# Mutating a nanobody against a molybdopterin-binding domain protein

The target is an oxidoreductase molybdopterin-binding domain-containing protein from Bacteriovoracales, possibly just one domain of it.

Target sequence: MKTLVLSLALFGISAFAQIPRQKIKIMNQRLHKELKVVKVDYFTNIPSEEFYFVDPYQKNKKNKALAFSLENLFKHFAPDAKSVKLTAINLYQVIIQRNTERAKTTYVMYKQDGNWMENSDLGPLRVIRKGLGIIPNDKITKEGIDWIWMINEISFIYE

Starting nanobody: QVQLVESGGGLVQPGGSLRLSCAASGSISKLYNMGWYRQAPGEQRESVASMFKSGKRKYADSVKGRFTISRDNAKNTVALQMNSLKPEDTAVYYCHALYLSDSRAEEYWGQGTQVTVSS

The predicted pose of the binder on its target:
């Protein structure tokens, strides 16, 4: 009976060892200034949802996202910003305007199927949209323009 | 599947120039992008320049106007021309390639080449 207590501790340790080391910069374009540099686990401080989505970049696999809305991203870092610029590790960039119909269903995912995402999983942060099913092949390019991957910089724009 | 080998690093005085080259041991025409990263001691690795499959080029703000990325598909090489070098450009420079498969993103890294800018 004394050996049963030791087996529970090992499961908790494995989850923490998976946090990606890559840092994400949070920038304020009005101040031309870095606000904060964080690891991906910081984003657990933003109100988030769990939902399934169909991933066109993973053979239409149905994956479970843990993600926060763009609106919650703005409210957390920059309540008065008008748009956000997202930059990937390879310098790919998109700008997403606040308060559009598209933006209302746009989310930033930081866990997939309960796991932190490495770069090979298109992480640490990734844009997805809630409520889409299978995207027709002829529409994937247009739909996916702002589904940016491997985000390492978030810059708020006030104009 | 893709092997990357950098060359062209070295010691140079401030205001000098170096040209880095990255040779690939596979076809680079199918890669989503190739680029250059650098890492100084105690710093996080940062992207310096990127070349996309379309031919579009992107640069970090700290190097715009001084560095130029180029590609030679016939030689399977990507180069970084570094002009007006500063002490803060001192780092190990890495070639990087990104391949997008239907199942995953695949990254390839070179071994790195040292660039030192010092009087």
């Amino acid at each position: 009976m004394k050996t049963l207590v030791l087996s529970l501790a090992l499961f908790g340790i494995s989850a923490f060892a998976q946090i990606p080391r890559q840092k994400i910069k949070i920038m304020n374009q009005r101040l031309h200034k870095e606000l904060k540099v964080v690891k991906v686990d910081y984003f657990t401080n933003i109100p988030s949802e769990e939902f399934y989505f169909v991933d066109p970049y993973q053979k239409n696999k149905k994956n479970k996202a843990l993600a926060f809305s763009l609106e919650n991203l703005f409210k957390h870092f920059a309540p008065d910003a008008k748009s956000v610029k997202l930059t990937a590790i390879n310098l790919y960039q998109v700008i997403i305007q606040r308060n559009t119909e598209r933006a209302k269903t746009t989310y930033v995912m930081y866990k997939q199927d309960g796991n932190w995402m490495e770069n090979s999983d298109l992480g640490p942060l990734r844009v997805i949209r809630k409520g889409l099913g299978i995207i027709p092949n002829d529409k994937i390019t247009k739909e996916g323009i702002d589904w940016i991957w491997m985000i390492n910089e978030i810059s708020f724009i006030y104009e | 599947q893709v092997q990357l080998v950098e060359s062209g690093g070295g010691l140079v005085q401030p205001g000098g120039s170096l040209r880095l080259s990255c040779a690939a041991s596979g076809s680079i025409s199918k890669l989503y992008n190739m680029g250059w990263y650098r890492q100084a001691p105690g710093e996080q690795r940062e992207s310096v320049a990127s070349m996309f499959k379309s031919g579009k080029r992107k640069y970090a703000d700290s190097v715009k106007g001084r560095f130029t990325i180029s590609r030679d598909n016939a030689k399977n090489t990507v180069a970084l021309q570094m002009n007006s070098l500063k002490p803060e450009d001192t780092a190990v420079y890495y070639c990087h390639a990104l391949y997008l498969s239907d199942s995953r993103a695949e990254e390839y890294w070179g071994q790195g080449t040292q660039v030192t800018v010092s009087s």

The target site combines a strand (Leu91, Tyr92, Gln93) with loop residues Tyr57 to Lys59, Ile89, Asn90, Asn119 to Leu122, Trp149 and Met150. Numbering is sequential along each chain, not an antibody scheme, and mutations are always in the binder. All structures and mutation effects here are computed, not measured.

## Round 1

Problem: Imagine the starting binder with only F52I changed. How would its predicted affinity compare?

Solution: It is far lower. Phe52, in CDR2, rests against the target's Asn90 and Tyr92, whereas the isoleucine variant cannot be placed confidently on the target. A flat aromatic ring probably covers this surface in a way a branched chain cannot.

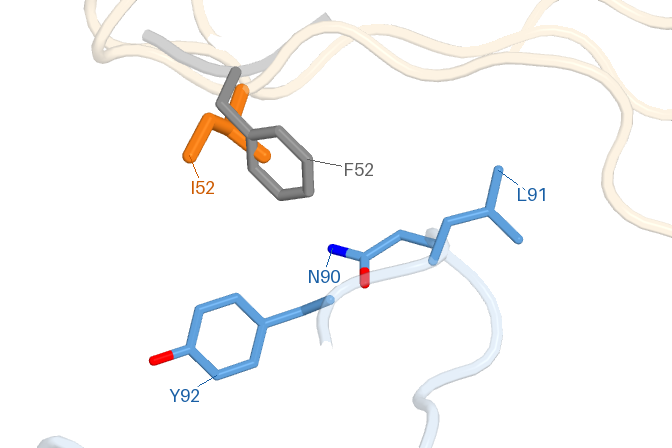
F52I laid onto the earlier pose near Asn90, Leu91 and Tyr92, with the old side chain gray, the new one orange and target residues blue. Each close-up shows one of several predicted models, with close polar atoms joined by dashes; the description keeps to bonds found in a majority of the models.

## Round 2

Problem: Evaluate the effect of Y32N on predicted affinity.

Solution: It falls sharply. Tyr32, in CDR1, only grazes the target's Asn90, yet asparagine leaves the complex without a reliable pose. So slight a contact does not explain the loss, though a small polar side chain may suit this spot poorly.

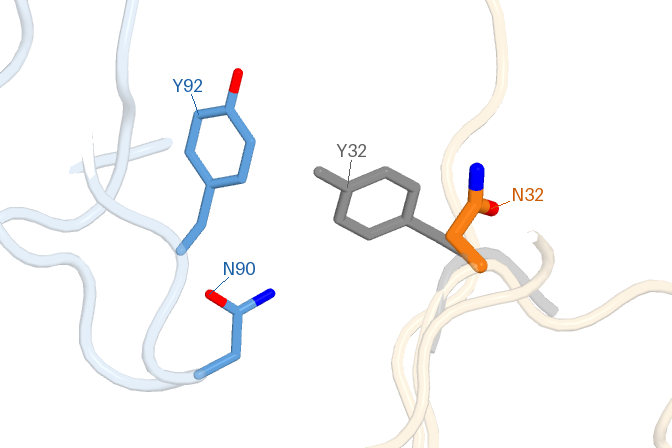
Y32N overlaid on the earlier pose, beside the target's Asn90 and Tyr92.

## Round 3

Problem: What is the predicted effect of K58A on binding?

Solution: Positive. CDR2 position 58 lies against the target's Leu91 as either lysine or alanine. Alanine may help by keeping that contact while removing a flexible, charged chain from beside a hydrophobic residue. K58A is carried forward.

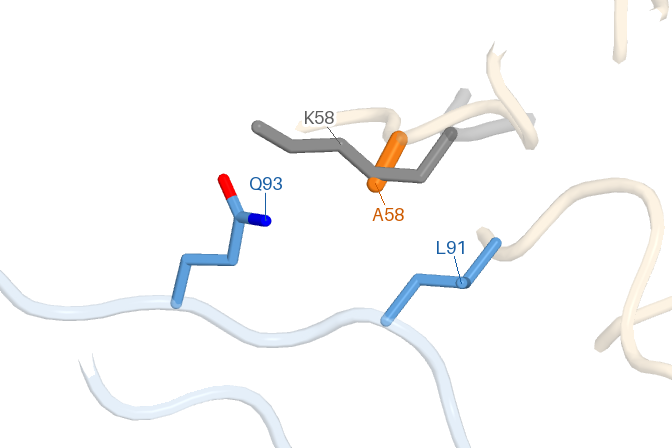
K58A with the target's Leu91 and Gln93.

## Round 4

Problem: With R104Y, would the binder be expected to hold the target more firmly than the running best?

Solution: No, far less firmly. Arg104, in CDR3, hydrogen-bonds to the target's Ser120 and forms a salt bridge with Asp121. The tyrosine variant has no dependable pose, plausibly because a neutral ring cannot supply the charge that pairs with the aspartate.

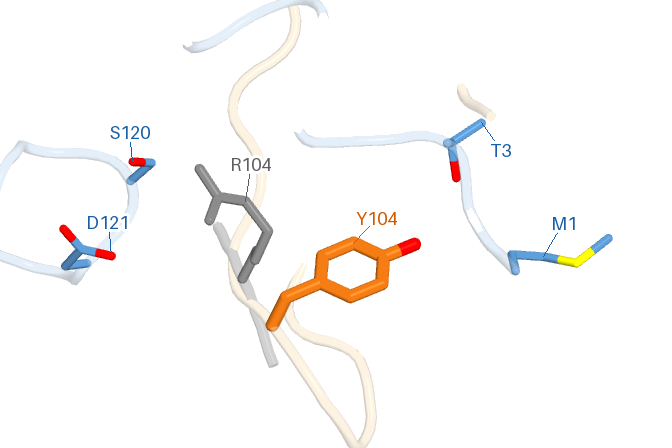
R104Y with the target's Met1, Thr3, Ser120 and Asp121.

## Round 5

Problem: Should the S103G variant be predicted to bind worse than the running best?

Solution: No, it should bind better. Ser103, in CDR3, merely brushes the target's Gln58, while glycine makes a backbone-to-backbone hydrogen bond with the target's Tyr57. Glycine's conformational freedom probably lets the loop turn toward that partner. S103G joins K58A in the running best.

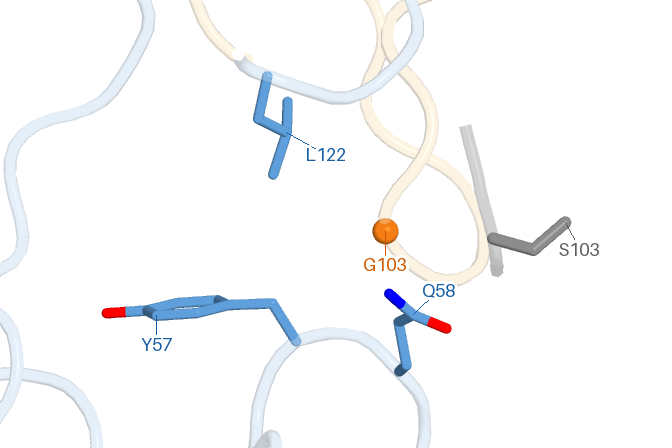
S103G with the target's Tyr57, Gln58 and Leu122.

## Round 6

Problem: Suppose a binder differs from the running best only by G103L. How does its modelled affinity compare?

Solution: It is lower. Leucine gives up the backbone bond to the target's Tyr57 and, like serine, only skims Gln58. The binder's Leu100 also loses its packing against Tyr57. Backbone freedom seems more useful here than a side chain.

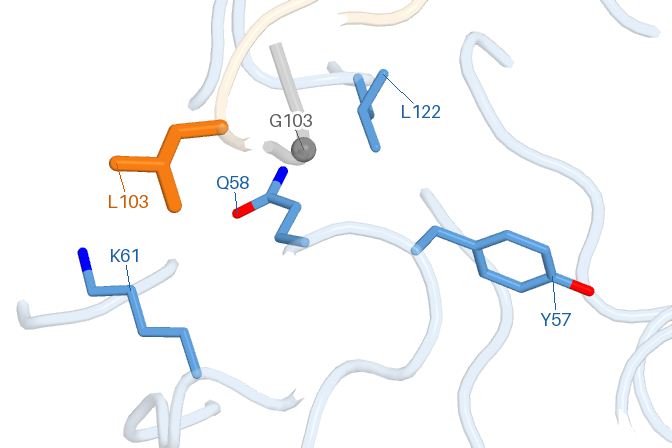
G103L with the target's Tyr57, Gln58, Lys61 and Leu122.

## Round 7

Problem: Assess what R104K does to computed affinity.

Solution: It has no discernible effect. Lysine keeps the salt bridge to the target's Asp121 but loses arginine's hydrogen bond and packing with Ser120. Together with the tyrosine result, this suggests that positive charge is the main requirement. Arg104 stays.

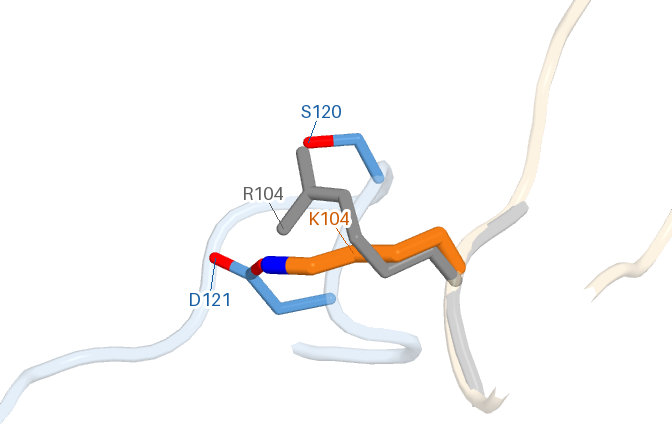
R104K with the target's Ser120 and Asp121.

## Round 8

Problem: What verdict describes the predicted effect of D102E on binding?

Solution: Neutral. At this CDR3 position, both aspartate and glutamate lie against the target's Lys59 and form a salt bridge with it. The flexible lysine can presumably accommodate an extra methylene in its partner. Asp102 stays.

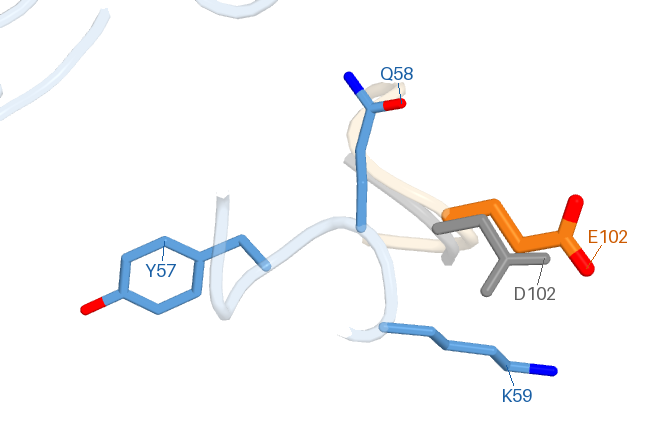
D102E with the target's Tyr57, Gln58 and Lys59.

## Round 9

Problem: Would A105Y give a firmer predicted hold on the target?

Solution: No, a much weaker one. Ala105, in CDR3, sits against the target's Ser120, and their backbones share a hydrogen bond. Tyrosine keeps both interactions and also reaches the target's Leu122 and Met150. The contacts alone do not explain the drop, but the ring may crowd a space better suited to a methyl group.

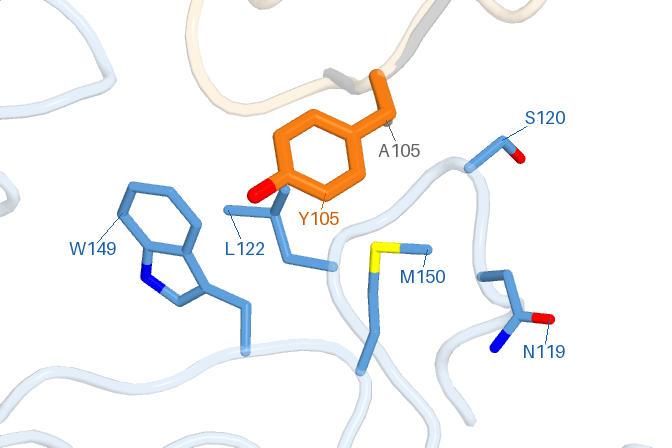
A105Y with the target's Asn119, Ser120, Leu122, Trp149 and Met150.

## Round 10

Problem: Is the A105S variant expected to bind worse than the running best?

Solution: Yes, worse. Serine keeps the backbone bond to the target's Ser120 and adds a hydrogen bond to the backbone of Asn119. However, it no longer packs against Ser120, and the binder's Leu100 loses contact with the target's Tyr57. The new bond apparently cannot offset the lost packing, so this position seems to prefer something both small and nonpolar.

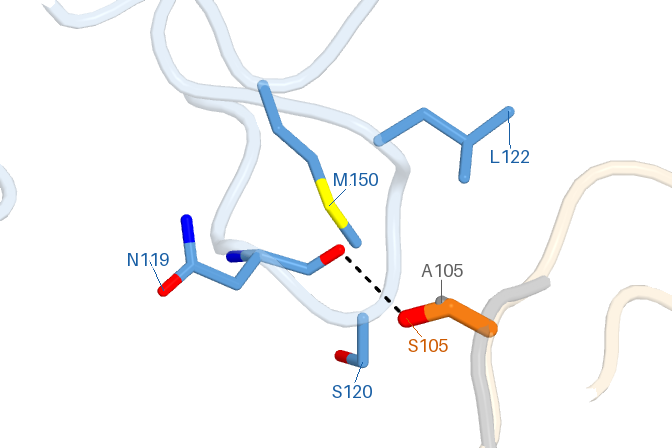
A105S with the target's Asn119, Ser120, Leu122 and Met150.

## Round 11

Problem: Picture F52I again, now on the running best carrying K58A/S103G. How does predicted affinity compare?

Solution: It is far lower. Replacing the ring that lies on the target's Asn90 and Tyr92 again leaves no trustworthy pose. The gains elsewhere do not appear to make Phe52 dispensable.

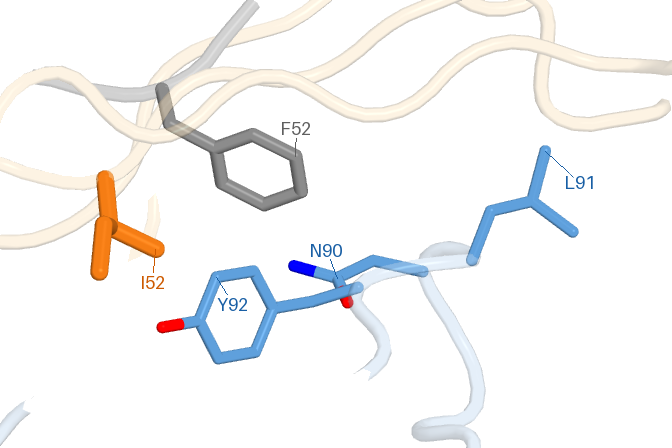
F52I superimposed on the earlier pose, near the target's Asn90, Leu91 and Tyr92.

## Round 12

Problem: Evaluate the effect of Y59W on modelled affinity.

Solution: Affinity is roughly unchanged. The binder's Tyr59, in CDR2, makes only glancing contact with the target's Leu91, and so does tryptophan. The larger ring seems to find nothing more to grip. Tyr59 stays.

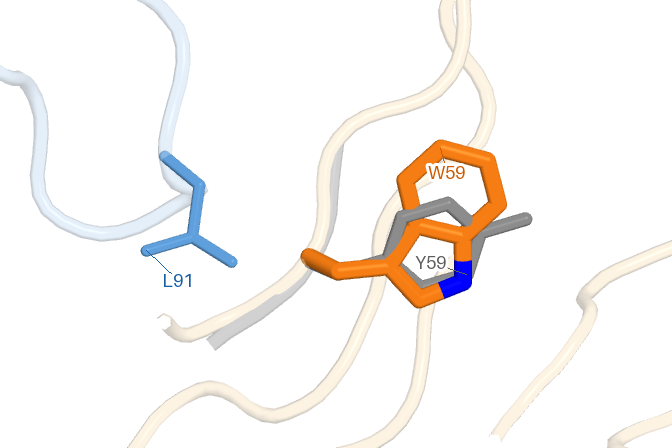
Y59W with the target's Leu91.

## Round 13

Problem: How is Y59R predicted to affect binding?

Solution: Negatively. Arginine grazes the target's Leu91 just as tyrosine does, but elsewhere the binder's Leu100 loses its packing on the target's Tyr57. The local contacts do not account for this. Since tryptophan is tolerated, an aromatic residue may help support the binder's shape.

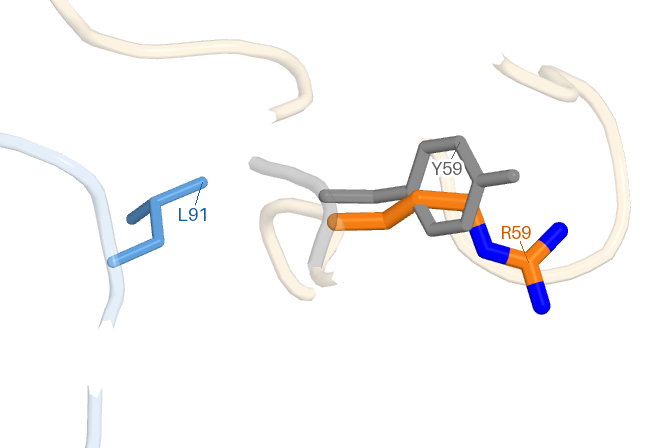
Y59R with the target's Leu91.

## Round 14

Problem: Had F52L been introduced, would the modelled binder hold on more firmly?

Solution: No, far less firmly. Phenylalanine's packing on the target's Asn90 and Tyr92 gives way to an uncertain pose. Leucine branches farther from the backbone than isoleucine, so the position of the branch is unlikely to be the issue.

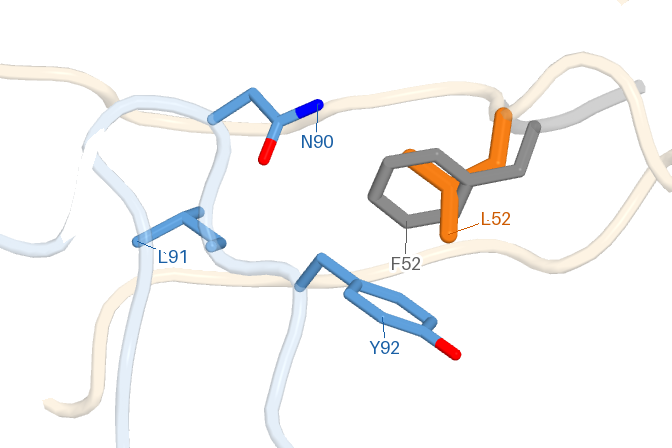
F52L placed on the earlier pose, near the target's Asn90, Leu91 and Tyr92.

## Round 15

Problem: Should we expect the F52V variant to bind worse than the running best?

Solution: Yes, it is predicted to bind far worse. Valine also yields no convincing pose. Comparing all three aliphatic replacements suggests that hydrophobicity alone is not enough: the target's Asn90 and Tyr92 seem to need the reach and flat face of a ring.

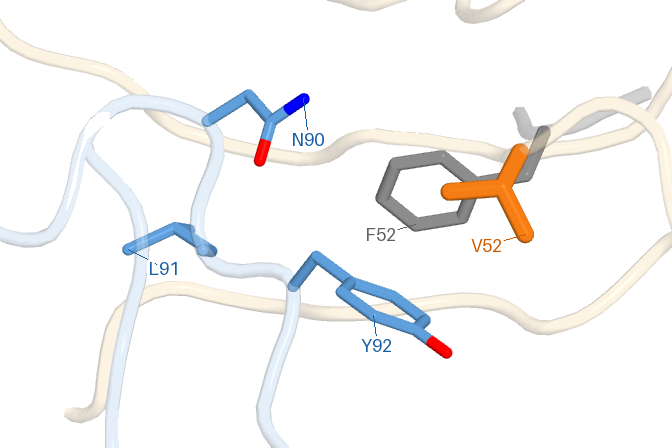
F52V laid over the earlier pose, near the target's Asn90, Leu91 and Tyr92.

## Round 16

Problem: Imagine changing only Y32V in the running best. How would predicted affinity compare?

Solution: It is far higher. In the running best, Tyr32 packs against the target's Trp149, and valine keeps that contact. CDR3 adjusts as well: the backbone of Gly103 now hydrogen-bonds to the target's Gln58 instead of Tyr57, and Leu100 leaves the target's Leu122.

These changes do not clearly explain so large a gain. A compact hydrophobic group may fit the tryptophan better than tyrosine does, which would also agree with the poor result for polar asparagine in the starting design. Y32V is carried forward.

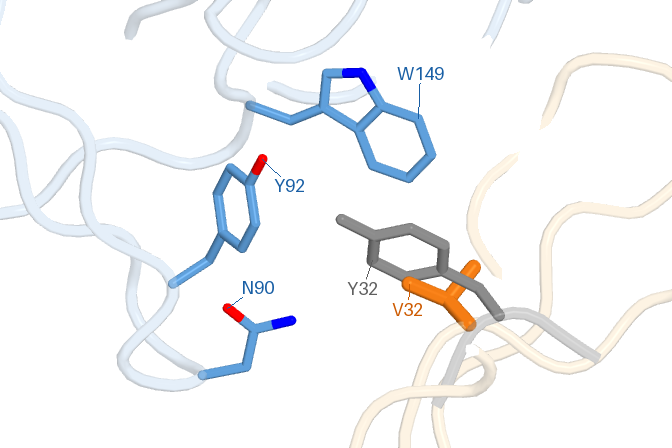
Y32V with the target's Asn90, Tyr92 and Trp149.

## The resulting design

The overall best carries Y32V/K58A/S103G. It has a confidently modelled interface and is predicted to bind far better than the start.

Final sequence: QVQLVESGGGLVQPGGSLRLSCAASGSISKLVNMGWYRQAPGEQRESVASMFKSGKRAYADSVKGRFTISRDNAKNTVALQMNSLKPEDTAVYYCHALYLSDGRAEEYWGQGTQVTVSS

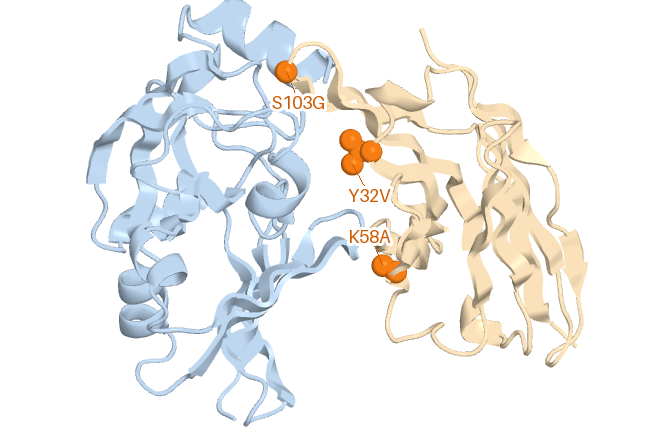
The whole final complex, with the target pale blue, the binder pale orange and the side chains that differ from the start as orange spheres.

## What this target wants from a binder

Around the target's strand, the predictions favor phenylalanine at binder position 52, against Asn90 and Tyr92, and alanine over lysine at 58, against Leu91. An aromatic residue is preferred to arginine at binder position 59. At 32, they favor compact, hydrophobic valine against the target's Trp149.

In CDR3, they favor glycine at 103, a positive charge at 104 for the target's Asp121, and alanine at 105 against Ser120. Either acidic residue serves at 102, opposite the target's Lys59.

Other modelled contacts go untested. The binder's Asn33, Tyr37 and Ser50 hydrogen-bond to the target's Ile89 and Asn90. Its Ser47 packs against Leu91, Leu98 against Met150, and Leu100 against Tyr57 and Trp149.

The predictions argue against aliphatic replacements at 52, asparagine at 32, leucine at 103, tyrosine at 104, and bulk or polarity at 105. Added contacts alone do not ensure stronger predicted binding; the favored residues appear to be those that match the available space and charge.